Helical Minibinder Recognition of a GntR-Type Helix-Turn-Helix Domain

A methionine, the first residue of the chain, marks the binding site on this archaeal HTH gntR-type domain-containing protein. Near it lie a proline-bearing loop, a largely nonpolar helix face and a pair of arginines. All structures and binding effects described here are computed predictions, not measurements.

Target: MILITVNHNSRDPPYKQIYDQIVYSISIGNLRKGDVIPPSRILAGTLDVNYHTVNKAYQQLRENGIISLSKRRRYVVTEGNRDTRSVDEFFLKEEEIIDDAIARGLRDQEIIEAVKKILTARSKKRYGD

Starting binder: SEERERADRAFEAAKRLVDEALASGGDPKLMKAGYDASVRVLQTGDVTDEQFAVLYKFVVRYKKSQ

Here is the predicted structure of the unmutated complex.
Amino acid sequence: MILITVNHNSRDPPYKQIYDQIVYSISIGNLRKGDVIPPSRILAGTLDVNYHTVNKAYQQLRENGIISLSKRRRYVVTEGNRDTRSVDEFFLKEEEIIDDAIARGLRDQEIIEAVKKILTARSKKRYGD
Amino acid sequence: SEERERADRAFEAAKRLVDEALASGGDPKLMKAGYDASVRVLQTGDVTDEQFAVLYKFVVRYKKSQ
């Protein structure tokens, strides 16, 4: 079960902090497909933040296909087979990051190695390394 | 319904473990047992929002203590 925190002194607004922590927890295997996400009202009470802040984060996670509403009216980490349309849409959004890296003078191999390093770090956390 | 009653019994069993853990003054074995039982019940999705809040409060407390 995920632990979420909010730092009111962060440059990131609380809804982005909630969003990013859920995404990171999935990437490292602390939160897995089909896992139940706390109801927005309960998380808001735990974090002492406005319920609409939590709901904004959850709506964005739902729009991006990261969480889904189950039959029991519970948000869960999205299950099922990969959708190839989602892969194409994902990479369209990430072109700006690659363009920025190229403009900063990173060579293709340096960009590839940076991505590999990140993926390796996430995989190590998923598999208990 | 039988489904509701089954979910209520599962909640009560987890709640008893949580209460025992807290009454022990935080014995690590009992705290772990209460945490594991709470997570198992919460992951079914069958509990009411009130029941969710009770068990989730303990889950957060446990995670913060680790």

The 66-residue binder, initially our working design, presents its second and third helices and the loop between them. Helix 2 meets the target's Met1 and Val36, the loop faces its Arg72 and Arg74, and helix 3 runs across its Pro38, Pro39, Ile42 and Thr46 to Leu3. Every edit is to the binder.

1. The model says that Gln43 to Asn with Val47 to Leu weakens the interface. At the end of helix 2, the shorter Asn43 keeps the hydrogen bond to the target's Val36 backbone but no longer reaches Met1. In the loop, Leu47 preserves the backbone bond to target Arg74. Lost reach may explain the result, and the working design stands.

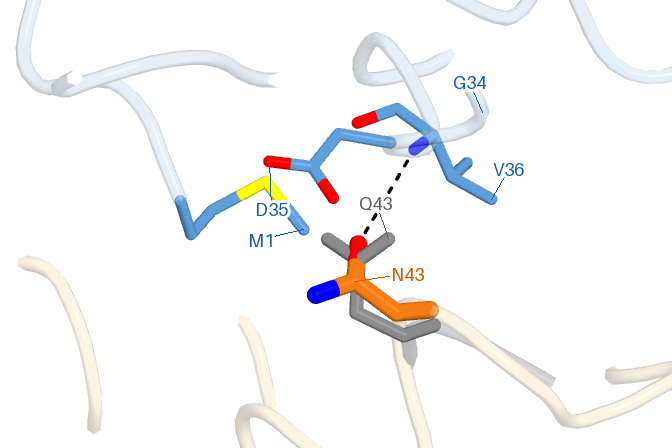
Gln43 to Asn near target Met1, Asp35 and Val36, with the old side chain gray, the new one orange and target residues blue. The close-ups each come from a single predicted structure, whose polar contacts are dashed; some don't hold up in repeat predictions, and the text doesn't count them.

2. Val47 to Phe and Lys64 to Arg: predicted binding deteriorates sharply. Originally, Val47 bonds through its backbone to the target's Arg74, and Lys64, late in helix 3, rests against its Leu3. The mutant cannot be placed reliably, so contacts do not reveal which enlargement is costly. Neither is kept.

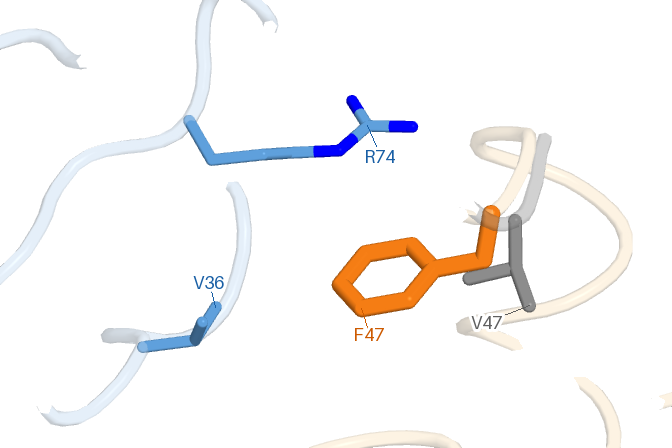
Val47 to Phe beside target Val36 and Arg74.

3. With Tyr35 to Phe, Leu42 to Arg, Gln43 to Asn and Thr48 to Ile, the binder is expected to hold the target far less firmly. The first three positions, in helix 2, originally meet target Met1, Tyr35 only faintly, while Thr48 in the loop grazes Arg74. No dependable pose emerges. A charge at the nonpolar position 42 is one plausible liability, and the set is discarded.

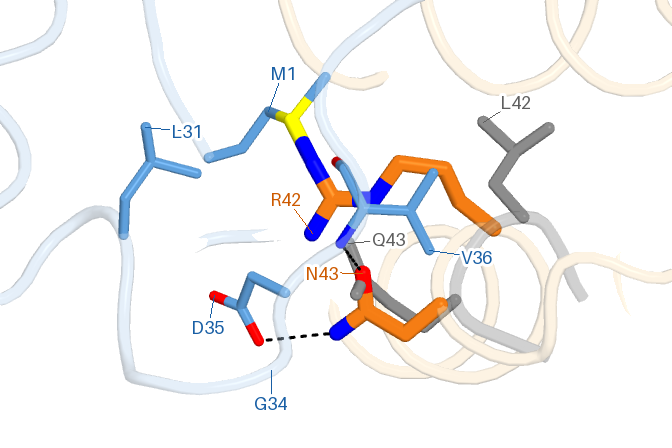
Gln43 to Asn and Leu42 to Arg near target Met1, Leu31 and Val36.

4. Thr48 to Ser with Lys63 to Leu is evaluated as helping binding in the model. Ser48 brushes the target's Arg74 as threonine did. In helix 3, Lys63 touched target Leu3, whereas Leu63 touches both Ile2 and Leu3. This nonpolar match probably contributes, although the binder's Tyr56 loses its Met1 contact and its hydrogen bond to the target's Ile2 backbone. The mutant becomes the working design.

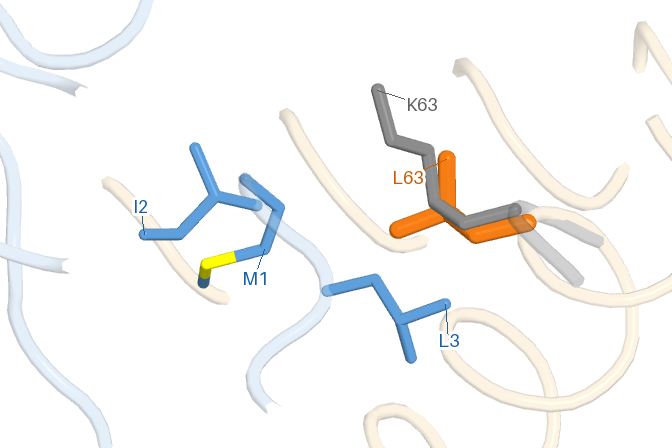
Lys63 to Leu beside target Met1, Ile2 and Leu3.

5. The model says that Leu42 to Phe with Tyr56 to Glu greatly weakens the interface. In the working design, Leu42 meets the target's Met1, and Tyr56, midway along helix 3, covers its Pro38, Ile42 and Thr46. The mutant's placement is uncertain, but a carboxylate seems a poor substitute for a ring on so nonpolar a surface. Both edits are dropped.

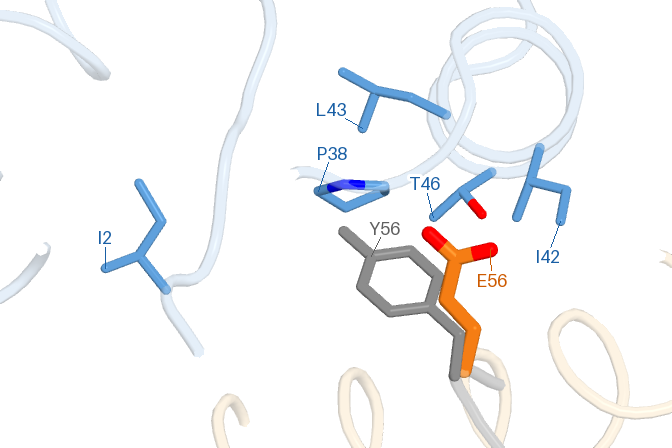
Tyr56 to Glu, laid onto the earlier design's pose, near target Pro38, Ile42 and Thr46.

6. Leu42 to Ile, Gly45 to Leu, Val47 to Ile and Glu50 to Asp: computed binding improves. The binder's new Ile42 adds target Val36 to the existing Met1 contact. Leu45 skims only Arg72, where glycine also skimmed Val36 and Arg74. Ile47 retains the backbone bond to Arg74, and position 50 still has no steady partner. Elsewhere in the binder, Gln43 gains a backbone bond to target Arg72 and Tyr56 regains Met1, while Asp46 loses its salt bridge to Arg72. Better nonpolar packing may outweigh that loss, though no edit can be credited alone. All four enter the working design.

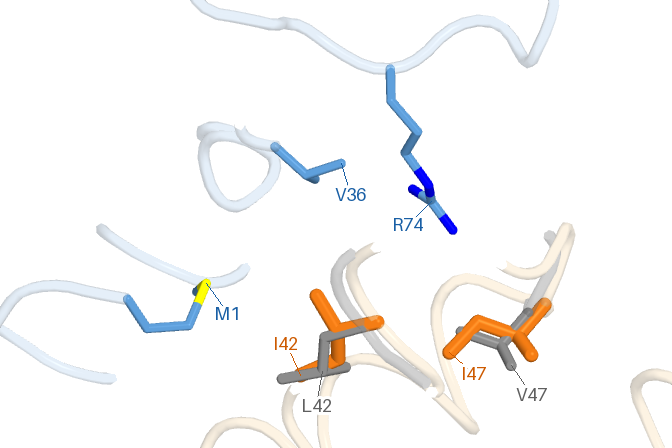
Leu42 to Ile and Val47 to Ile with target Met1, Val36 and Arg74.

7. With Gln43 to Glu, Asp49 to Glu, Phe52 to Tyr and Val59 to Ala, the predicted hold is much looser. Glu43 gives up glutamine's bonds to target Val36 and Arg72, bonds to the Met1 backbone instead, and brings its negative charge near Asp35. In helix 3, Glu49 trades a salt bridge with target Arg74 for one with Arg41 and touches Pro39, Tyr52 loses Val36, and Ala59 still meets Met1. The binder's Ile42 leaves Met1 and Val36, and its Leu63 leaves Ile2. Repulsion and lost packing appear to outweigh new salt bridges from binder Asp46 to Arg72 and Arg74. The working design is unchanged.

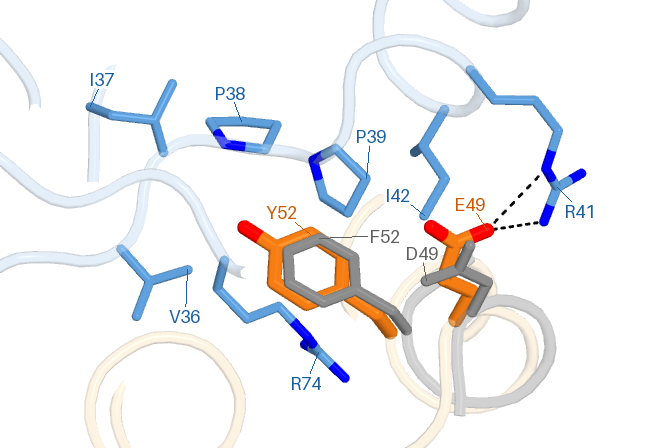
Phe52 to Tyr and Asp49 to Glu among target Val36, Pro39, Arg41 and Arg74.

8. Leu45 to Asp with Val59 to Arg is computed to hurt binding badly. Asp45 turns a slight touch on the target's Arg72 into a backbone hydrogen bond, and Arg59 meets Met1 as valine did. The binder's Gln43 gains a bond to the target's Gly34 backbone, and its Phe52 reaches Arg74. However, binder Ile42 and Tyr56 both lose Met1, and Gln43 stops nestling against Val36. The bulky, charged arginine may disrupt the cluster around the methionine. The pair is set aside.

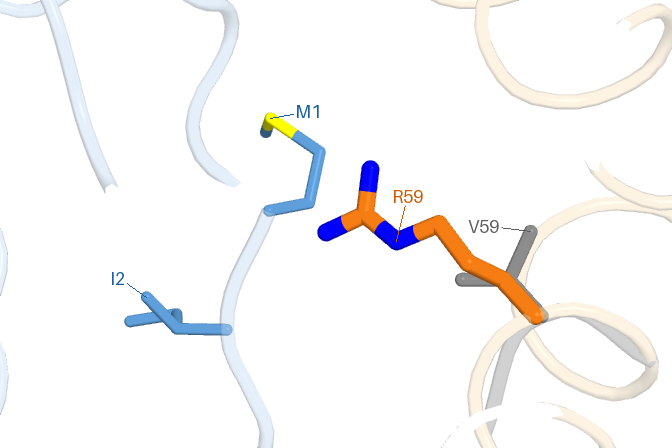
Val59 to Arg beside target Met1 and Ile2.

9. The model says that Leu45 to Met, Phe52 to Thr, Val60 to Met and Lys64 to Glu together weaken the interface severely. Beforehand, Phe52 spans the target's Val36, Pro38, Pro39 and Ile42, while Val60 meets its Thr46, Lys64 its Leu3 and Leu45, lightly, its Arg72. The mutant has no trustworthy pose. Threonine is probably too small to replace the ring, though its effect is not isolated. None is adopted.

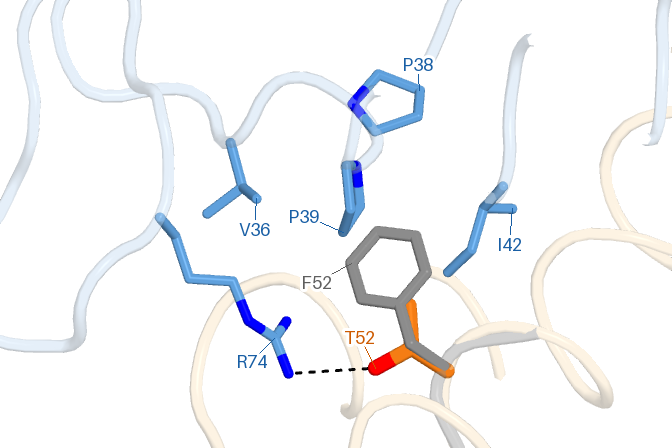
Phe52 to Thr facing target Val36, Pro38, Pro39 and Ile42.

10. Leu45 to Phe and Ile47 to Pro: modelled binding declines. Phe45 remains marginal to the target's Arg72, and Pro47 keeps the backbone bond to Arg74, presumably through its carbonyl. The binder's Gln43, however, loses its backbone bond to Arg72, suggesting that the rigid proline or the added ring shifts the loop. The working design stays.

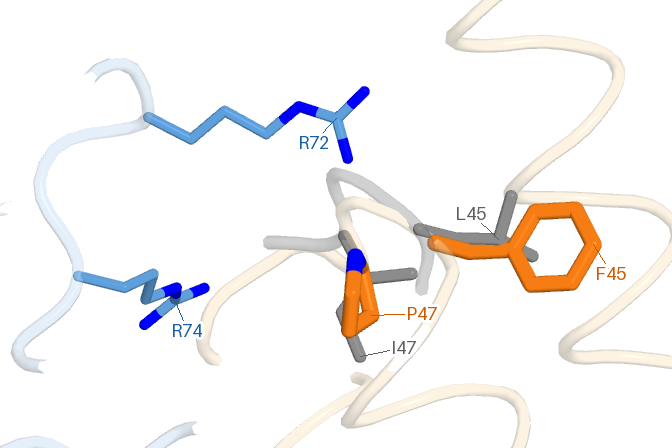
Ile47 to Pro and Leu45 to Phe near target Arg72 and Arg74.

11. With Ile42 to Leu and Ile47 to Pro, the binder is predicted to grip far less firmly. The original residues supply contacts with target Met1 and Val36 and the backbone bond to Arg74, and the mutant cannot be positioned with confidence. Leucine serves at 42 in earlier designs, so proline or the combination may be responsible. Both isoleucines remain.

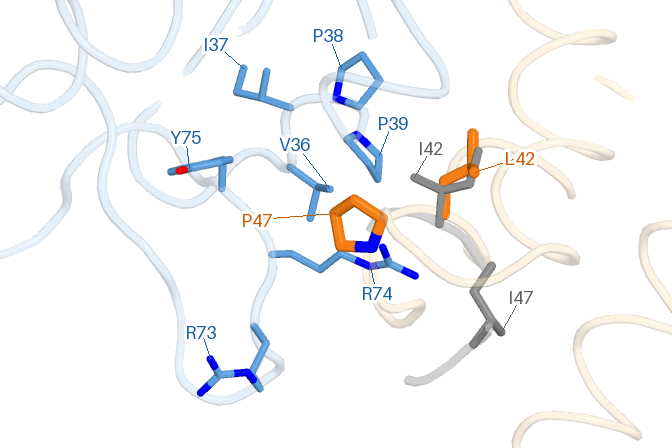
Ile47 to Pro and Ile42 to Leu, laid onto the earlier design's pose, near target Val36 and Arg74.

12. Asp46 to Gln, Ala53 to Met, Tyr56 to Ile and Val60 to Ile are jointly computed to hurt binding greatly. Asp46 normally lies against the target's Arg72, while the three helix 3 residues cover its Ile42 and Thr46, with Tyr56 also reaching Met1 and Pro38. No reliable arrangement is found. Removing that broad ring while enlarging its neighbors may spoil the fit, and the set is dropped.

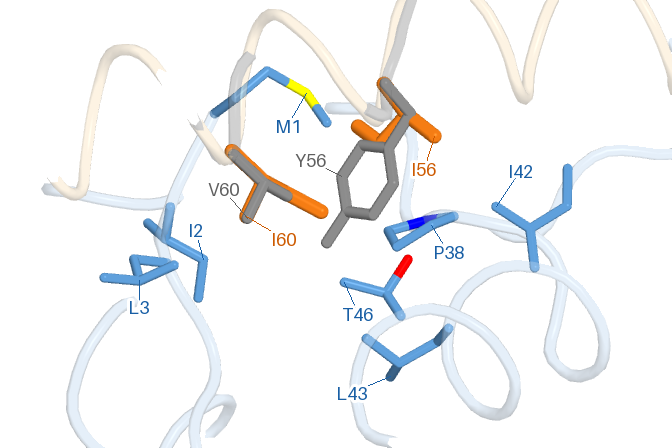
Tyr56 to Ile and Val60 to Ile, laid onto the earlier design's pose, near target Pro38, Ile42 and Thr46.

13. The model says that Gln43 to Tyr with Leu63 to Ile weakens the interface drastically. Gln43 had fitted against target Asp35 and Val36 and bonded to Val36 and Arg72, while Leu63 covered Ile2 and Leu3. The mutant's pose is unresolved, but a rigid ring may be unable to reproduce glutamine's bonding geometry. Neither edit carries forward.

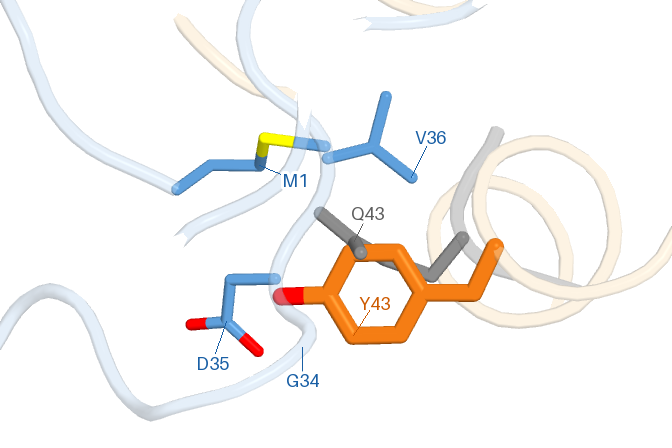
Gln43 to Tyr near target Met1, Asp35 and Val36.

14. Val39 to Thr, Gln43 to Glu, Asp46 to Glu and Phe52 to Lys: expected binding falls steeply. The replaced residues meet the target at Met1, at Asp35 and Val36, at Arg72 and across the proline patch, respectively. No pose is credible. An acid near target Asp35 and a charge in place of the binder's ring are both likely liabilities. The working design stands.

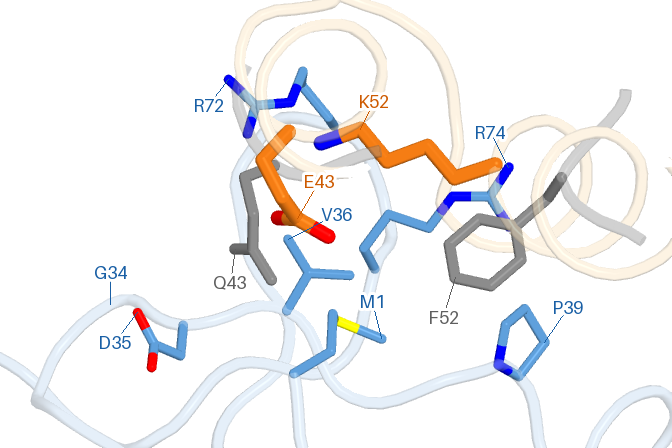
Gln43 to Glu and Phe52 to Lys, laid onto the earlier design's pose, near target Asp35, Val36 and Pro39.

15. With Ile47 to Tyr and Ala53 to Tyr, the modelled hold is far weaker. Ile47 had bonded to the target's Arg74, and Ala53 had sat against its Ile42. Placement is again doubtful, so crowding is only an inference, though phenylalanine at 47 also accompanies a large decline. Both edits are discarded.

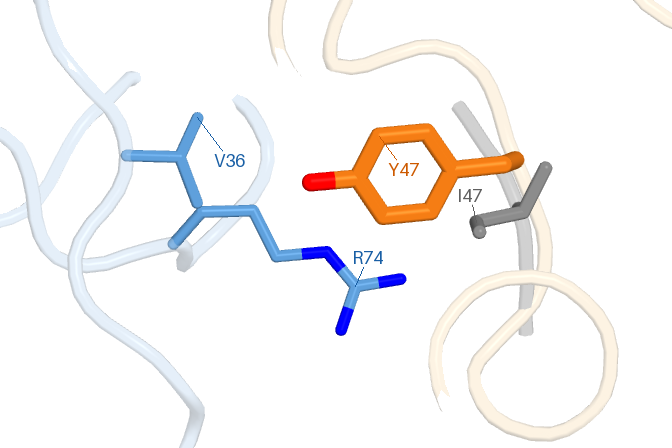
Ile47 to Tyr beside target Val36 and Arg74.

16. Gln43 to Met with Ala53 to Gln is predicted to hurt binding. Met43 keeps the target's Asp35 and Val36 contacts and the backbone bond to Arg72, and adds Met1, but cannot make glutamine's side-chain bond to the Val36 backbone. Gln53 meets target Ile42 as alanine did, now placing a polar group by a nonpolar one. Either change could account for the loss, and neither is kept.

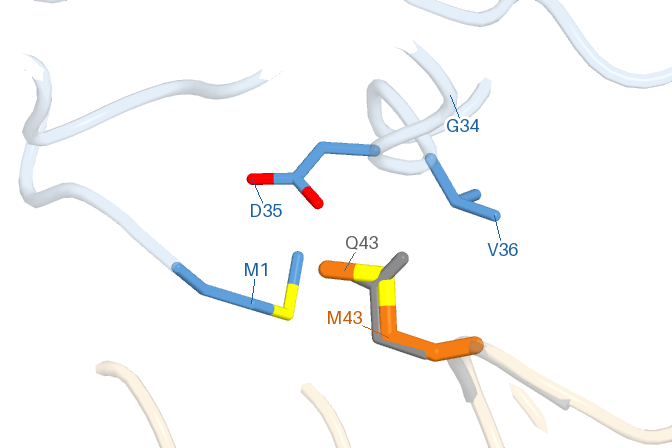
Gln43 to Met near target Met1, Asp35 and Val36.

The best design overall is mutant 6, whose confidently modelled interface is predicted to bind far better than the start. It carries Leu42 to Ile, Gly45 to Leu, Val47 to Ile, Thr48 to Ser, Glu50 to Asp and Lys63 to Leu.

Final binder: SEERERADRAFEAAKRLVDEALASGGDPKLMKAGYDASVRVIQTLDISDDQFAVLYKFVVRYLKSQ

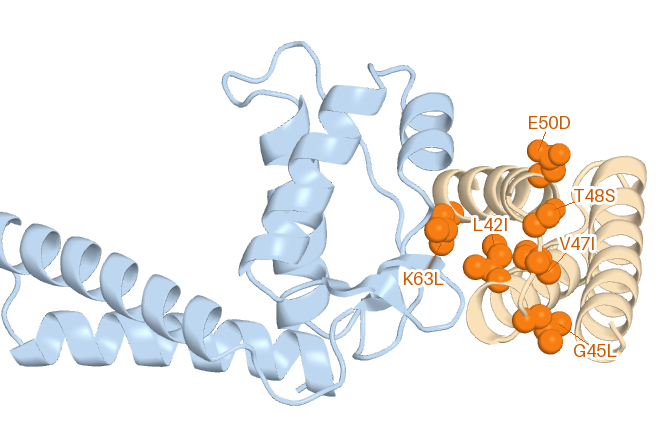
The final complex, with the target pale blue, the binder pale orange and side chains that differ from the start as orange spheres.

The predictions favor nonpolar cover for the start of the target's chain: binder Val39, Ile42 and Val59 around Met1, and Leu63 against Ile2 and Leu3. They favor rings at binder Phe52 and Tyr56 over the target's Pro38 and Ile42, with compact Ala53 and Val60 alongside. Binder position 43 appears to suit glutamine, which is neutral, has sufficient reach and bonds to the target's Val36 backbone. Facing the target's arginines, the preferred arrangement has Asp46 against Arg72, with the Ile47 backbone and the Asp49 carboxylate engaging Arg74.

Since edits always come in groups, the cautions are inferences. The predictions discourage an acid near target Asp35, charges at binder positions 42, 52, 56 and 59, proline or aromatics at 47, larger residues at 53, and new polar bonds gained at the expense of nonpolar packing.